Designing a minibinder for an Acinetobacter POTRA domain-containing protein

The target is a POTRA domain-containing protein from Acinetobacter: MNFKIISSSITTLLLSLSIPSYATELDDYLIQNQLIEQNYKIKDSKNLDDVLNALSDEDSRVLPVQIDQNTVIEKIRLYHDHIDLEGIITSENFKQFSDSMGKEKTQQFLMQGMLENCGLIFENEFQRRNPYYVKMKLSSAEKVYELKLKNDQCQF

The starting binder has 64 residues: DKFYELIKNGDPDSLLDPDSEEFQKYLDKYASMMGFDFDEEEKSSLIYRLFRLFFQIFYRIFFQ

This is the structural model for those sequences.
Amino acid sequence: MNFKIISSSITTLLLSLSIPSYATELDDYLIQNQLIEQNYKIKDSKNLDDVLNALSDEDSRVLPVQIDQNTVIEKIRLYHDHIDLEGIITSENFKQFSDSMGKEKTQQFLMQGMLENCGLIFENEFQRRNPYYVKMKLSSAEKVYELKLKNDQCQF
Amino acid sequence: DKFYELIKNGDPDSLLDPDSEEFQKYLDKYASMMGFDFDEEEKSSLIYRLFRLFFQIFYRIFFQ
Repeated sequence: MNFKIISSSITTLLLSLSIPSYATELDDYLIQNQLIEQNYKIKDSKNLDDVLNALSDEDSRVLPVQIDQNTVIEKIRLYHDHIDLEGIITSENFKQFSDSMGKEKTQQFLMQGMLENCGLIFENEFQRRNPYYVKMKLSSAEKVYELKLKNDQCQF
Repeated sequence: DKFYELIKNGDPDSLLDPDSEEFQKYLDKYASMMGFDFDEEEKSSLIYRLFRLFFQIFYRIFFQ
């Protein structure tokens, strides 16, 4: 029994060590304060929202912020069940694309871009392991694109 | 537009994959053109994540 048991134990340990940790410092903090469980399931959504509101207030101190040549972020807030993000797209090339393609197809391209970046949007394990979504409002010229991406549309 | 001038010569198949080395190379080049210097600690920041997200979104729009 010793070689097979030793080999089985070594394989289990190696698999555990080789699994990348996707938990963030925020996930660890929330576990430590009993707001989420060890498996990242939300335990106390009311007090979780209080913590996330404090974090959102801190993030909001730099807003509005121009993050690149074409984009100003005006709002980002975290809740236990969603993210609110608001931005302005200032690109003339985007405006020309949007005018040419129409709003519906432009929204489909924006959604595809979000779907390809699920890991960046839902960065914390608590946002992947519970029902969660992002609501994004992007304004360009006189058009407004409202987008909603649920984490169950993602592959993590 | 610095973004368009950068990406017009890029390979669409490689740049449509945000996990590819080619995407990361162009992302780093665009950051440099914008005057950003993201070290490894800053690459976990909110601003870097949004910068990367919108780079991919705009690339997809201009080439798809």

All structures and effects described here are computational predictions, assessed at the binding interface, and none is a measurement.

What does F36T/I61K, changing a loop and the binder's fourth helix, do to the starting design? Predicted affinity falls steeply, and the variant cannot be placed reliably on the target. F36 originally rests on the target's I67, and I61 on its F94, F97 and L110. Putting a charged lysine among those oily side chains is probably costly, though the threonine may contribute.

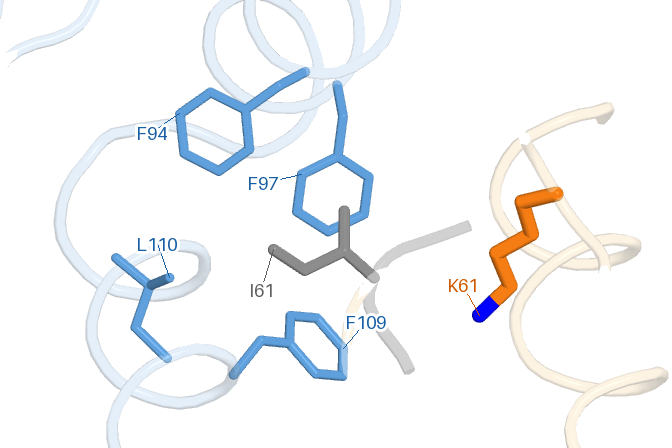
I61K near the target's F94, F97, F109 and L110, with the variant laid onto the earlier design's pose, the old side chain gray, the new one orange and target residues blue. These views use one predicted model apiece and draw its polar contacts as dashes; some don't hold up in repeat predictions, and the text doesn't count them.

How does L50Y/F51M, a pair of neighbors in the fourth helix, fare? It ranks worse. Position 50 trades the target's I73 for I76 and L85, while position 51 moves from the target's D68 to I67. The binder's F54 also loses the target's I73. The bulkier tyrosine may disturb this hydrophobic patch, but the effects of the mutations cannot be separated.

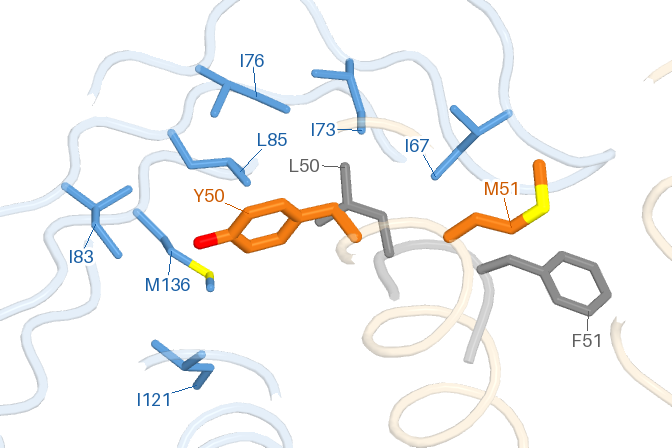
L50Y/F51M with target residues including I67, I73, I76 and L85.

What about L46I/F58W, in the same helix? Predicted affinity rises, and this becomes the incumbent, the design on which further mutations are made. I46 keeps leucine's contacts with the target's D59 and I76. W58 still lies against the target's N70, I89 and F94, and adds hydrogen bonds to D68 and T71. Tryptophan's ring NH, which phenylalanine lacks, plausibly suits this partly polar site, although neither mutation is tested alone.

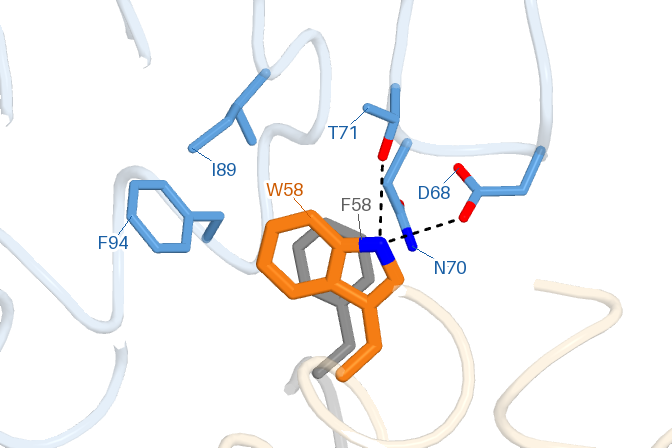
F58W with the target's D68, N70, T71, I89 and F94.

Does adding a hydroxyl to the loop with F36Y make a difference? Predicted affinity is about the same, so the incumbent stays. Tyrosine keeps the contact with the target's I67 and hydrogen-bonds to the backbone of Q66 and I67. Such bonds may only replace ones otherwise made with water.

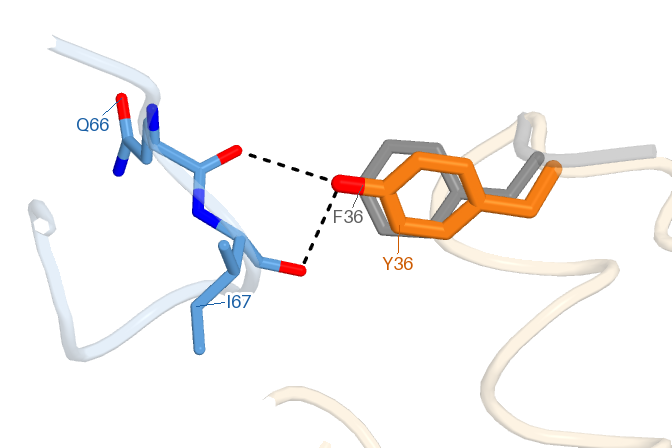
F36Y beside the target's Q66 and I67.

What follows from D1M/Y30P, at the binder's N-terminus and in its third helix? The variant ranks far worse. D1 had a hydrogen bond to the target's N93, and Y30 touched the target's D68 and bonded to the backbone of Q69. Neither replacement keeps a stable contact. Proline also lacks the backbone NH that a helix uses, so distortion may add to the loss.

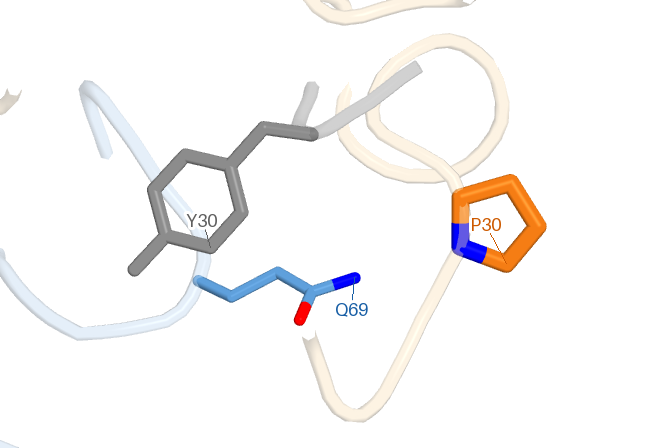
Y30P near the target's Q69, with the old binder laid onto the new pose.

And if F54V/Q56N shortens two side chains in the fourth helix? Predicted affinity is much lower. N56 preserves the hydrogen bond to the target's N117. Valine, however, reaches only the target's I67 and T71, whereas F54 also reached M136 and L138. An underfilled hydrophobic pocket is the likely explanation, though the binder's F3 and Y30 also lose their bonds to the target's Q69.

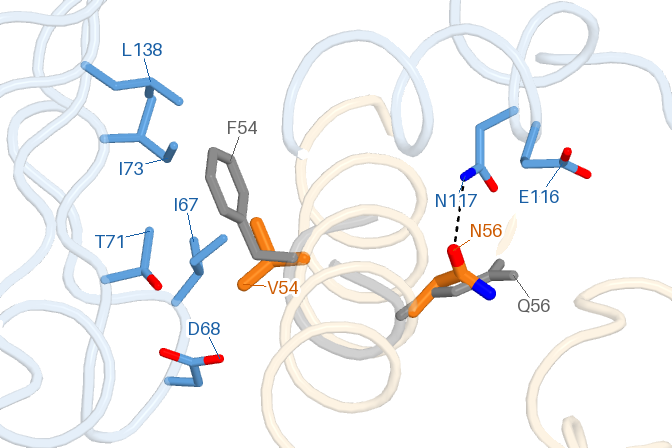
F54V/Q56N with target residues including I67, T71, N117 and L138.

Where does L50E/F55Y, also in that helix, leave the design? It ranks far below the incumbent, and the prediction yields no trustworthy pose. F55 had no consistent contact with the target, while L50 sat among the target's I73, I76 and L85. Glutamate is the stronger suspect, since these side chains offer nothing to compensate a buried charge.

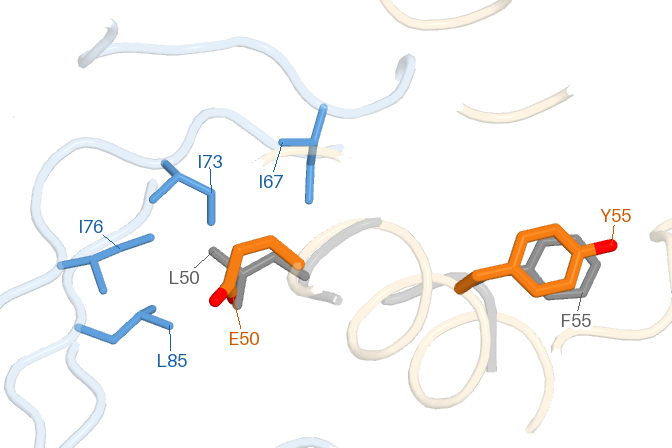
L50E/F55Y with the target's I67, I73, I76 and L85.

What does a larger ring in this helix, F51W, do? Predicted affinity falls. Phenylalanine lay against the target's D68, but tryptophan only grazes D68 and I67. The binder's Y30 and Q56 also lose their hydrogen bonds to the target's Q69 and N117, respectively, which suggests that the extra bulk shifts the fit.

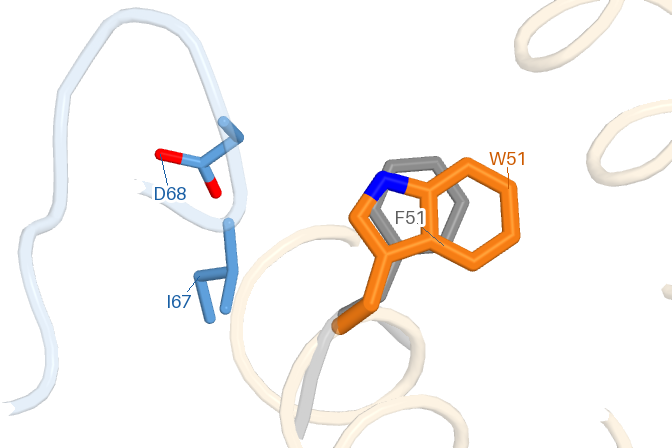
F51W beside the target's I67 and D68.

What happens when R49E/R60Y replaces two of the fourth helix's arginines? The variant ranks much worse. R49 formed a salt bridge with the target's E123 and a hydrogen bond to the backbone of L120; glutamate loses both and puts negative charge beside E123. Y60 touches the target's Q112, G113 and E116, but cannot reproduce the salt bridge to E116. These acidic target residues appear to favor positive partners.

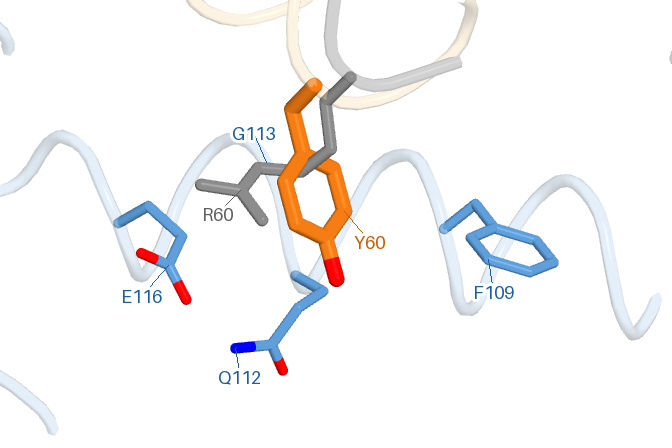
R60Y with the target's F109, Q112, G113 and E116.

Does I46M, early in the fourth helix, change the picture? The ranking hardly moves, and I46 is retained. Methionine keeps the contact with the target's I76 and exchanges D59 for I83. The position seems to accept hydrophobic side chains of different shapes.

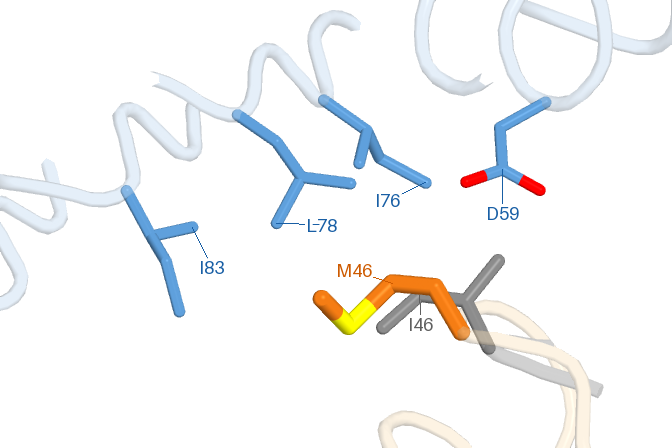
I46M with the target's D59, I76, L78 and I83.

How does R52F/R60T, further along that helix, compare? Predicted affinity is lower. F52 leans on the target's L120, as arginine did. T60 touches the target's G113 and hydrogen-bonds to E116, but the salt bridge is gone. Both variants lacking R60 rank worse, which fits a role for its charge, although each carries another mutation.

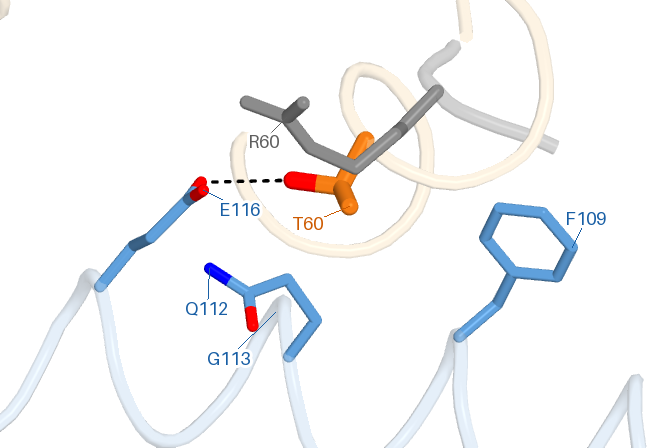
R60T with the target's F109, Q112, G113 and E116.

What comes of putting a charge in the loop with F36K? The variant ranks about level with the incumbent and is not kept. Lysine still touches the target's I67, presumably through its hydrocarbon stem, and bonds to the backbone of Q66. Evidently a ring is optional here. This also makes I61K the likelier cause of the first round's fall, though threonine itself is never tested alone.

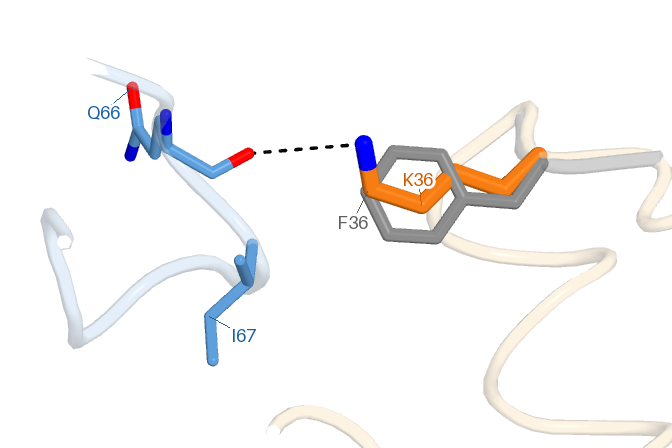
F36K beside the target's Q66 and I67.

What is the effect of Q56H in the fourth helix? It ranks better and becomes the incumbent. Histidine keeps glutamine's hydrogen bond to the target's N117 and also lies against E116. Its ring probably supplies extra contact surface without giving up the polar interaction.

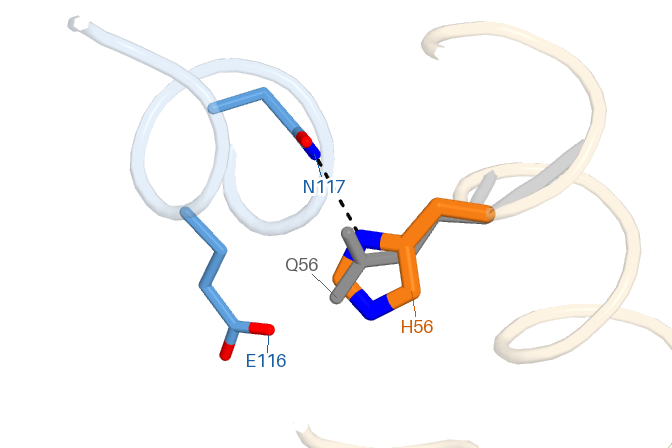
Q56H with the target's E116 and N117.

How does the design respond to I61M, near the end of that helix? Predicted affinity rises, and the mutation is carried forward. Isoleucine contacted the target's F97, F109 and L110; methionine gives up L110 but reaches N93 and F94. The binder's I57 and R60 also gain contact with the target's F109, while its K2 and F3 let go of the target's Q69. A flexible, uncharged side chain seems to settle well among these aromatic rings.

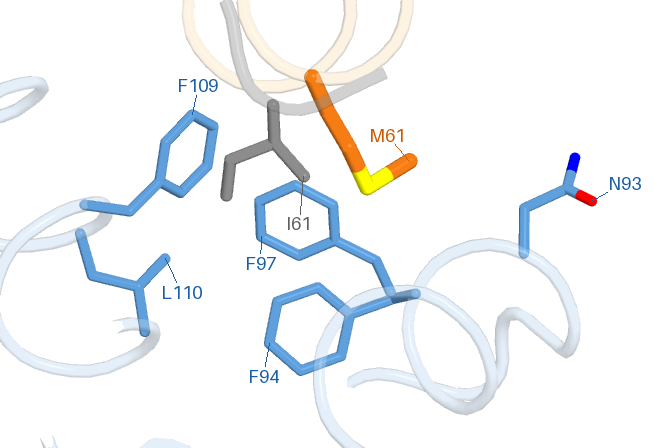
I61M with the target's N93, F94, F97, F109 and L110.

What does M34Q, a more polar residue in the third helix, bring? Predicted affinity falls. Methionine lay against the target's D68 and Q69; glutamine keeps D68 and hydrogen-bonds to the backbone of Q69. Meanwhile, the binder's W58 loses its bond to the target's T71. The new bond apparently does not repay the lost packing and the disturbance nearby.

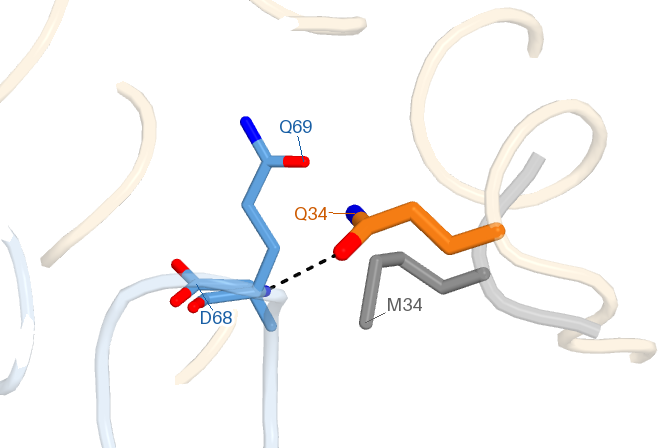
M34Q beside the target's D68 and Q69.

Does E42S, in the loop before the fourth helix, matter? Predicted affinity is essentially unchanged, so the incumbent stands. Glutamate only brushed the target's N2, and serine has no lasting contact, so there was probably little to lose.

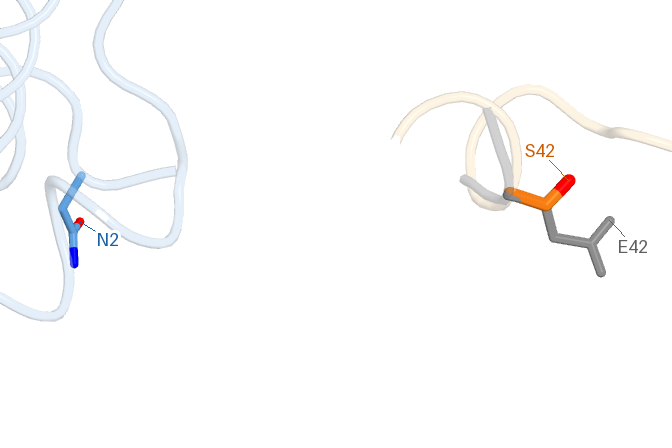
E42S near the target's N2.

The best design overall carries L46I/Q56H/F58W/I61M. It ranks far better than the start, and its interface is predicted with confidence.

Its sequence is: DKFYELIKNGDPDSLLDPDSEEFQKYLDKYASMMGFDFDEEEKSSIIYRLFRLFFHIWYRMFFQ

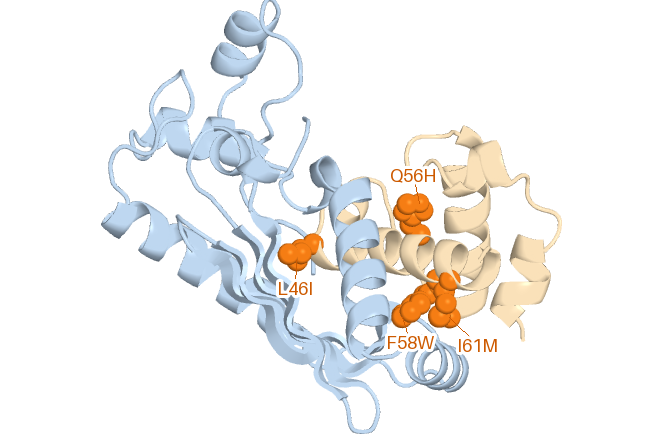
The final complex, with the target pale blue, the binder pale orange and the side chains that differ from the start as orange spheres.

For this target, the predictions favor a helix with a hydrophobic core of contacts and polar partners alongside. The binder's L50 fits the target's I73, I76 and L85, its large F54 reaches the target's I67 and L138, and its flexible M61 meets the target's F94, F97 and F109. Where the surface is more polar, rings that can hydrogen-bond do well: the binder's W58 at the target's D68 and T71, and its H56 at the target's N117. Binder arginines at 49 and 60 complement the target's E123 and E116, while Y30 and M34 on the third helix cover the target's D68.

Binder positions 36, 42 and 46 tolerate the alternatives tried. The predictions argue against charge at 50 or 61, a small side chain at 54, extra bulk at 50 or 51, proline at 30, glutamine at 34 and removal of the arginine salt bridges. Of these warnings, only those about tryptophan at 51 and glutamine at 34 rest on single mutations; the others are inferred from pairs.